Side-chain recognition between a minibinder and an EF-Tu-like domain

The target is a protein from Bacillota that contains a translation elongation factor EF-Tu-like domain.

Target sequence: MGLFGKSKKEKEAEYMERINVPQCLQQDFIMKVGGVFAIAGNGTVVAGRIESGMCRVGETAFILQNGTALETVITGIDLRTKERKPNRAAYATEQVGIALRGVSKEQVQPGAVLAIKNGGKYEMQS

The starting design is a helical minibinder of 70 residues: SEEEHRRSLEAATSIPEAFARFERVVQSGERRGAELRAAGASQAAVQRVFDMVGRFFDLFLELLEEKDSQ

The predicted pose of the binder on its target:
Amino acid sequence: MGLFGKSKKEKEAEYMERINVPQCLQQDFIMKVGGVFAIAGNGTVVAGRIESGMCRVGETAFILQNGTALETVITGIDLRTKERKPNRAAYATEQVGIALRGVSKEQVQPGAVLAIKNGGKYEMQS
Amino acid sequence: SEEEHRRSLEAATSIPEAFARFERVVQSGERRGAELRAAGASQAAVQRVFDMVGRFFDLFLELLEEKDSQ
């Protein structure tokens, strides 16, 4: 039983209302990495809240940390919401897990920034 | 156990604590997967352990959202 008395349906609706897709398409993608996990079957997964913009599976992204940039590719996105399937894109305000190709857990530190320059240039795919 | 993992994650009182507790879930899944492989278990059995970790990652994301909203 939830402490706030709201149903799962009400919580999901509030979550979806936070997402402003048109605004996200005009912004660079920025996510602060809150944690890094090596999850068997998924590889390296970073978790955090998206602060601006949007990302898609298949995009090249950069891990910015300690004055360096490490190139990677987004291979998967995990979202709290089940309203969008498959999970191919994520937008500002969402808490996400993002699977990354070609980097190990040890190469990424909490506090890094995952970024896509001009990430908002892509049109949303249905 | 899955129930123990669920209680552990739900008991987290801050975002850093939620990350720490989920890291322990990942480590437990890694140990269990390794034990099953050493015992000659099928890939399907090993995959079930990893699927369980994935379900706890979904719960973890929900808990992060709740803590961030408070």

The site on the target is built mainly from β-strands. Gly34, Gly35, Phe37, Ile39, Val45, Ala47 and Gly97 form a largely nonpolar surface that extends to a loop at Ala40. Alongside lie polar and charged residues, including Arg18, Arg49, Asp78, Arg80 and Gln95. The binder meets this site with its second and third helices.

All effects on binding described here, like the structures behind them, are computed predictions and have not been measured in a laboratory. Each trial is compared with the baseline, the best design up to that point, which is initially the starting design.

The first trial, L61E, is predicted to be very harmful. In the baseline, Leu61 on the binder's third helix rests against the target's Asp78, Leu79 and Val96. The variant has no reliably modelled binding arrangement, so its contacts are unknown, but glutamate would plausibly replace nonpolar packing with a negative charge beside an aspartate.

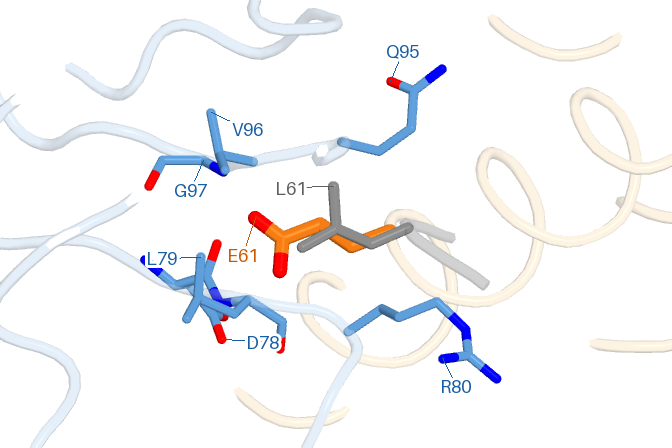
L61E laid onto the earlier design's pose, with the old side chain in gray, the new one in orange and target residues, including Asp78, Leu79 and Val96, in blue. These views use one predicted model apiece and draw its polar contacts as dashes; some don't hold up in repeat predictions, and the text doesn't count them.

The change E62V is expected to reduce affinity. The binder's Glu62, on the third helix, only grazes the target's Arg80, and the valine variant cannot be placed with confidence. Opposite charges attract without close packing, so the glutamate may contribute more than its light contact suggests.

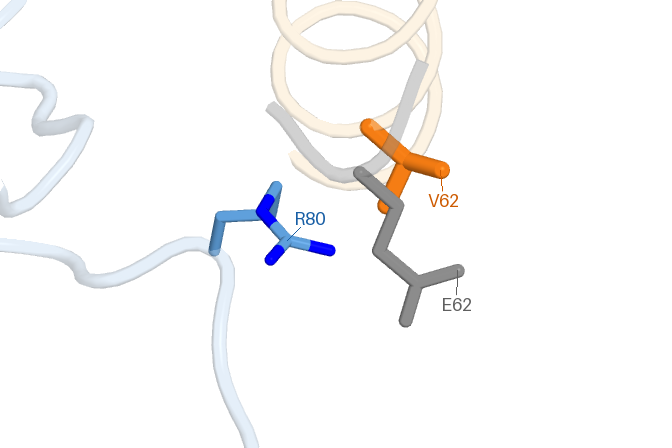
E62V beside the target's Arg80.

For F19L together with E65S, the predicted effect is negative. Phe19, on the binder's second helix, covers the target's Gly34, Gly35, Phe37 and Ala47. Glu65, on its third, forms salt bridges with the target's Arg18 and Arg49 and lies against Arg80. The smaller replacements could sacrifice both a flat ring suited to a glycine surface and the charge pairing, but their placement is uncertain and their effects cannot be separated.

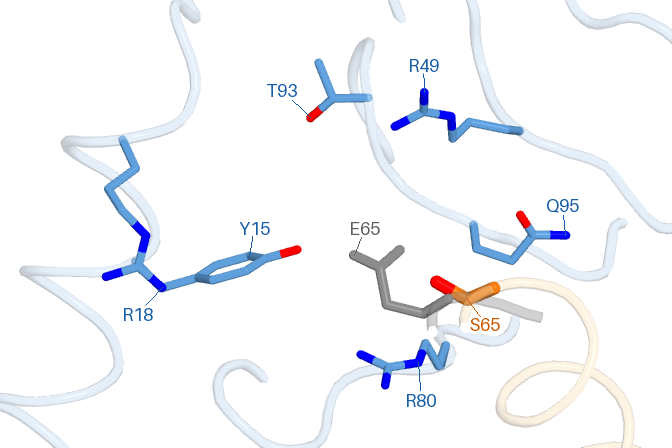
E65S with the target's Arg18, Arg49 and Arg80.

The next trial, F22R, is expected to reduce affinity sharply. From the binder's second helix, Phe22 contacts the target's Phe37 and Ile39. No dependable complex emerges for the variant; a likely difficulty is that these hydrocarbon side chains offer little compensation for removing a charged group from water.

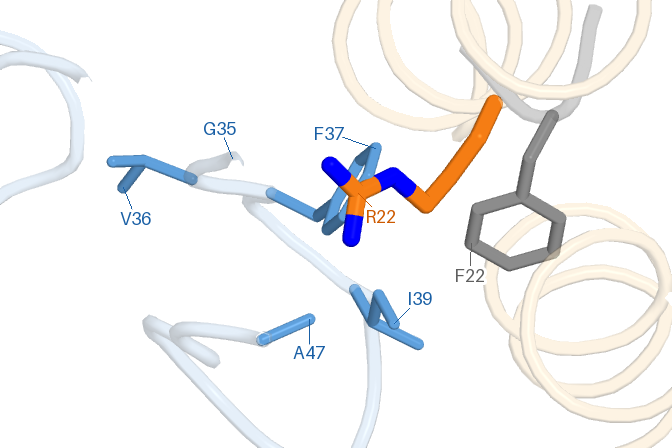
F22R laid onto the earlier pose, near the target's Phe37 and Ile39.

With L64P, the predicted effect is strongly negative. The binder's Leu64 lies against the target's Gln95. Proline lacks the backbone amide hydrogen that a helix uses, so it may distort the third helix as well as remove this contact. The modelled complex is too uncertain to confirm either effect.

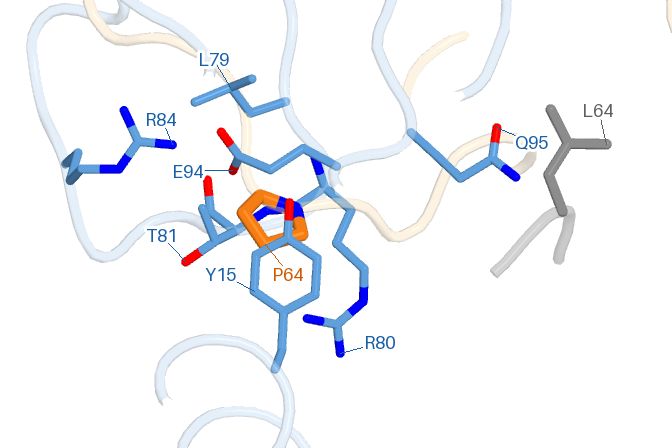
L64P laid onto the earlier pose, with the target's Tyr15, Arg80 and Gln95.

The change F57R is predicted to be highly harmful. Phe57, on the binder's third helix, sits centrally among the target's Phe37, Val45, Ala47, Asp78 and Gly97. Arginine could in principle pair with the aspartate, but no trustworthy arrangement is found. The mostly nonpolar surroundings probably suit an aromatic ring much better.

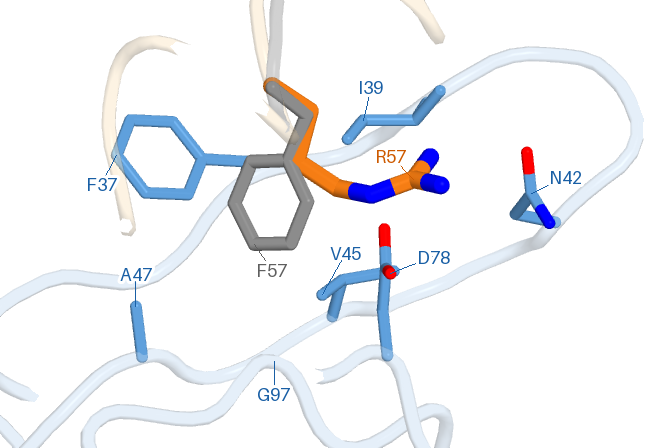
F57R laid onto the earlier pose, among the target's Phe37, Val45, Ala47 and Asp78.

In the trial of F22W, affinity is expected to fall steeply. Tryptophan keeps the aromatic character with which the binder's Phe22 meets the target's Phe37 and Ile39, yet the variant finds no convincing fit. Room for a larger ring system may be lacking.

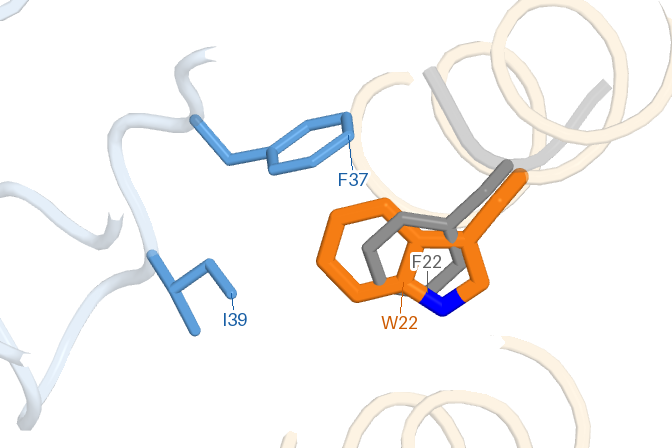
F22W laid onto the earlier pose, beside the target's Phe37 and Ile39.

The predicted effect of F22Y is negative. Tyrosine adds only a hydroxyl to the ring facing the target's Phe37 and Ile39, and it costs less than arginine or tryptophan. Its contacts are likewise unresolved, but the three results suggest that this position tolerates added bulk or polarity poorly.

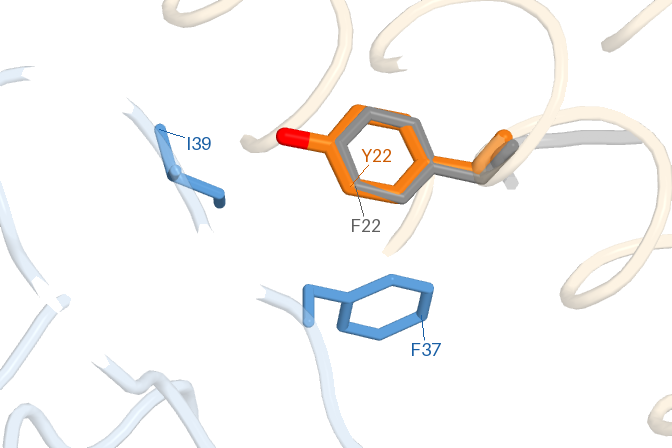
F22Y laid onto the earlier pose, beside the target's Phe37 and Ile39.

The change D68Y is expected to reduce affinity. Near the end of the binder's third helix, Asp68 makes a salt bridge with the target's Arg49 and a hydrogen bond to its Gln95. Where tyrosine would settle is unclear, but a neutral ring cannot preserve the salt bridge, which may account for the loss.

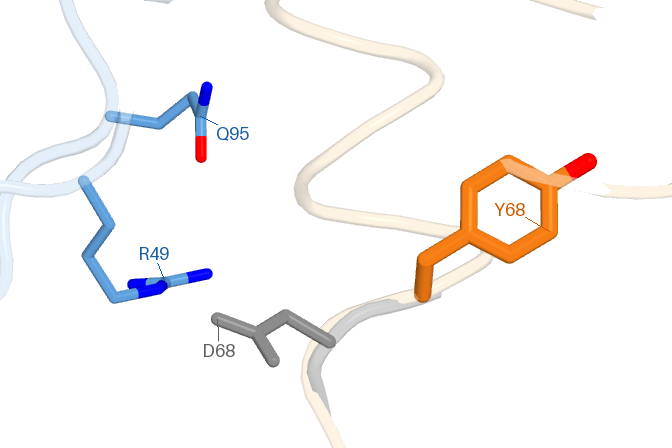
D68Y with the target's Arg49 and Gln95.

The trial of E30W is predicted to be harmful. Glu30, on the binder's second helix, makes only glancing contact with the target's Ala38, and the variant's position on the target is uncertain. The contacts do not explain the result, although tryptophan may be too bulky for this spot.

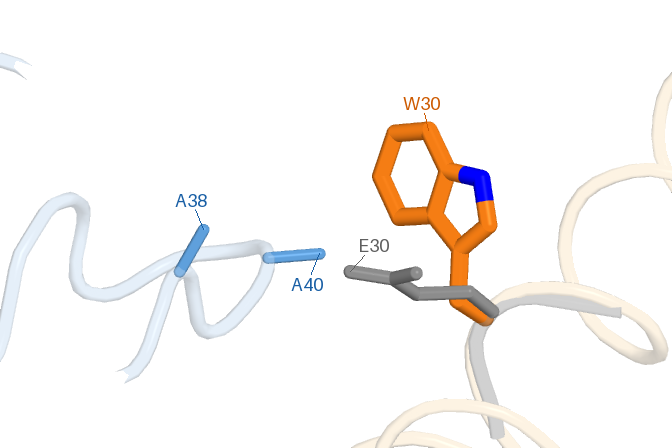
E30W laid onto the earlier pose, near the target's Ala38 and Ala40.

Combining F50Y with F60Y has a negative predicted effect. Both positions are on the binder's third helix, where Phe50 touches the target's Ala40 and Phe60 touches the target's Phe37. A hydroxyl can be costly if buried without a partner, but with no reliable structure for the pair, neither change can be singled out.

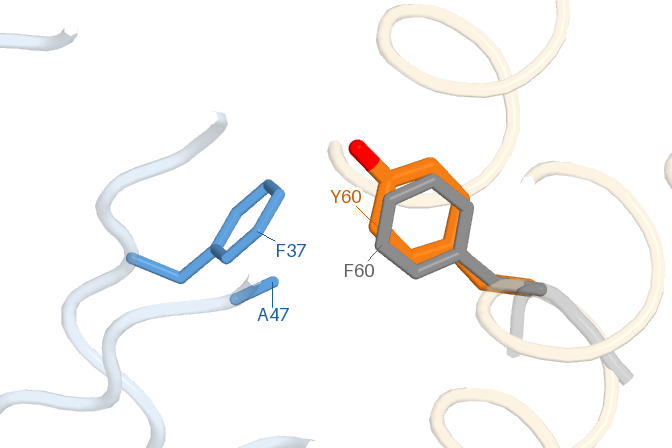
F60Y with the target's Phe37 and Ala47.

Together, E23L and E65I are expected to reduce affinity greatly. Glu23, on the binder's second helix, skims the target's Val36, Phe37 and Lys105, while the binder's Glu65 pairs with the target's Arg18 and Arg49. The new contacts cannot be assigned. Both trials that remove Glu65 fare poorly, which is consistent with useful salt bridges, though each includes a second change.

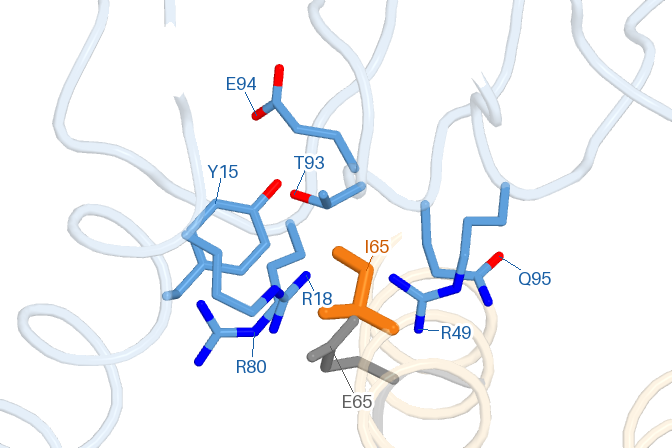
E65I laid onto the earlier pose, with the target's Arg18, Arg49 and Arg80.

The pair E23I and E62Q is predicted to be harmful. Each change removes a binder carboxylate in light contact with a basic target residue, Lys105 and Arg80 respectively. Weaker electrostatic attraction is a reasonable inference, although the complex is poorly defined and either change could be responsible.

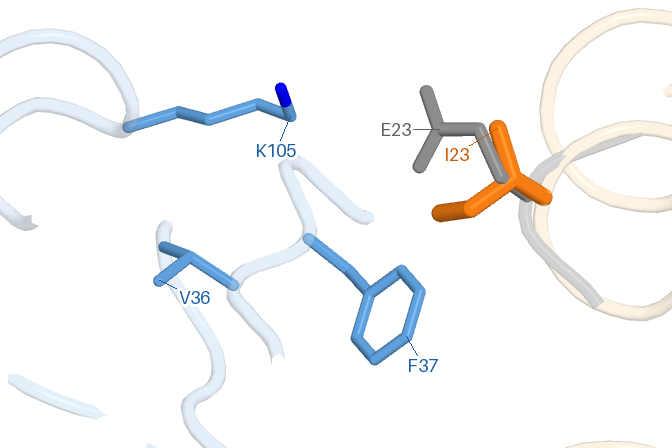
E23I laid onto the earlier pose, near the target's Val36, Phe37 and Lys105.

The change D58R is expected to enhance affinity greatly. In the baseline, Asp58 on the binder's third helix lies close to the target's Asp78, bringing two negative charges together. Arginine removes that conflict, although it comes near a like charge of its own in the target's Arg84. Relief of the acid-acid repulsion appears to matter more, perhaps because a long, flexible side chain has more freedom to position its charge. D58R is carried forward into the baseline.

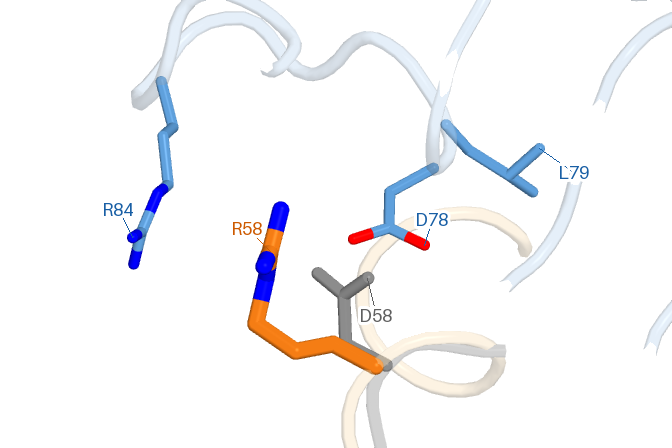
D58R with the target's Asp78, Leu79 and Arg84.

For D51S with R58E, the predicted effect is strongly negative. The first change alters a residue on the binder's third helix that contacts the target's Lys82, and the second returns an acid to the position near the target's Asp78. No dependable arrangement is obtained. Renewed repulsion would agree with the preceding trial, but losing the binder's Asp51 may also contribute. The baseline keeps Asp51 and Arg58.

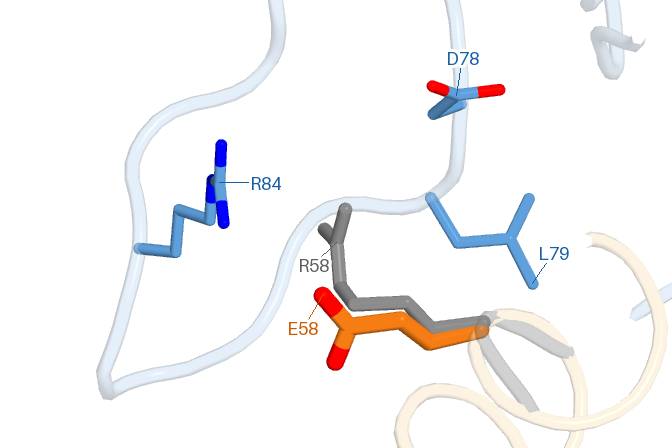
R58E laid onto the earlier pose, with the target's Asp78, Leu79 and Arg84.

The trial combining F22M and V26I is predicted to be very helpful. These positions lie one turn apart on the binder's second helix. Where Phe22 touched the target's Phe37 and Ile39, methionine touches only Phe37; where Val26 reached only Ile39, isoleucine reaches both. Elsewhere, the binder's Phe57 gains contact with the target's Ile39, and its Arg58 settles against the target's Asp78, making a hydrogen bond to that residue's backbone.

A slimmer, flexible side chain beside a slightly larger branched one may let the helices sit more snugly on the strands. Unlike the other replacements at position 22, methionine stays nonpolar without adding bulk. Neither change is tested alone, so the credit belongs to the pair, and both join the baseline.

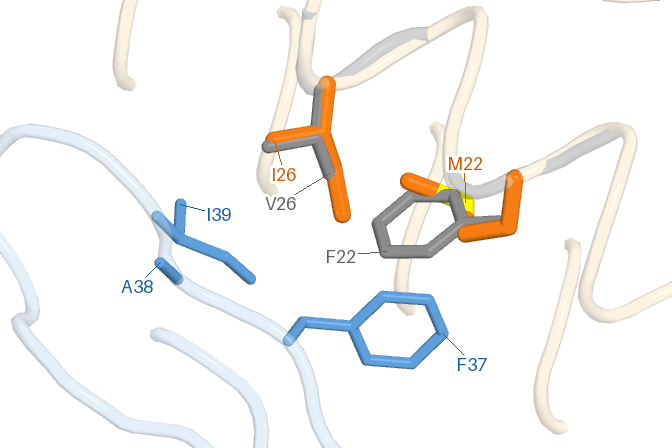
V26I and F22M beside the target's Phe37, Ala38 and Ile39, with the old binder laid onto the new pose.

With F50V and L61V, affinity is expected to drop substantially. The binder's Val50 still touches the target's Ala40, but its Val61 keeps only the contact with the target's Val96 and no longer reaches Asp78. The binder's Arg58 also loses hydrogen bonds to the backbone of the target's Asp78 and Leu79, while moving clear of the like charge of Arg80. The binder's Glu65 gains a salt bridge to the target's Arg18 and a hydrogen bond to the backbone of Gln95, but these do not compensate. One or both valines are probably too short to fill the interface, and the baseline retains Phe50 and Leu61.

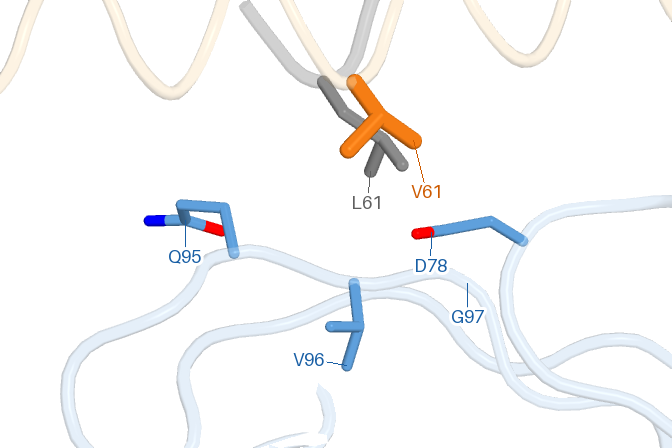
L61V with the target's Asp78, Gln95, Val96 and Gly97.

The predicted effect of E30N is positive. The binder's Glu30 only brushes the target's Ala38, Ile39 and Ala40, whereas asparagine forms hydrogen bonds to the backbone of Ala38 and Ala40 and rests against Ala40. Its short, neutral amide can both donate and accept hydrogen bonds, which seems to suit this stretch of backbone better than glutamate or tryptophan does.

The third helix adjusts too. The binder's Arg58 exchanges its packing and backbone hydrogen bond with the target's Asp78 for a salt bridge to the same residue. The binder's Leu61 gains contact with the target's Leu79 and Arg80, while its Phe57 loses contact with that leucine. E30N is kept.

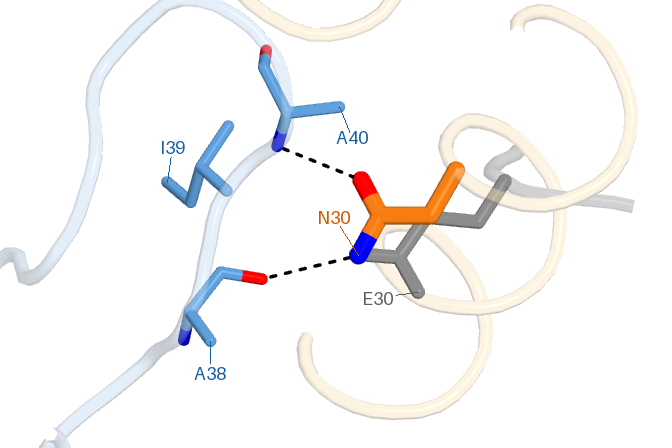
E30N with the target's Ala38, Ile39 and Ala40.

The best design overall carries F22M, V26I, E30N and D58R. It has a confidently modelled interface and is predicted to bind far better than the starting design.

Final sequence: SEEEHRRSLEAATSIPEAFARMERVIQSGNRRGAELRAAGASQAAVQRVFDMVGRFFRLFLELLEEKDSQ

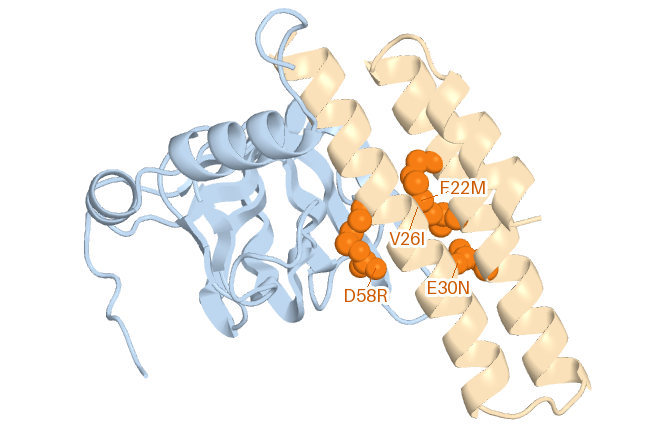
The whole final complex, with the target in pale blue, the binder in pale orange and the side chains that differ from the start as orange spheres.

The predictions favor a binder that covers the target's Phe37 and the surrounding strands with closely fitted nonpolar side chains. On the binder, Phe19, Phe57 and Phe60 supply aromatic rings, Met22 and Ile26 together cover the target's Phe37 and Ile39, and Phe50 meets the target's loop at Ala40 and Gly41. The binder's Leu61 and Leu64 extend the packing toward the target's Leu79, Gln95 and Val96.

Around this core, the favored polar residues match their local partners. These are asparagine at binder position 30 for the target's backbone at Ala38 and Ala40, arginine at position 58 for the target's Asp78, and acids opposite the basic rim. In the final model, the binder's Glu23 pairs with the target's Lys105, Glu62 with Arg80, Glu65 with Arg18 and Arg49, and Asp68 with Arg49.

The predictions disfavor an acid at binder position 58, charges in the core at 22, 57 or 61, larger rings at 22, tryptophan at 30, proline at 64 and removal of the rim acids. On the evidence of paired changes only, they also disfavor tyrosines at 50 and 60 and valines at 50 and 61.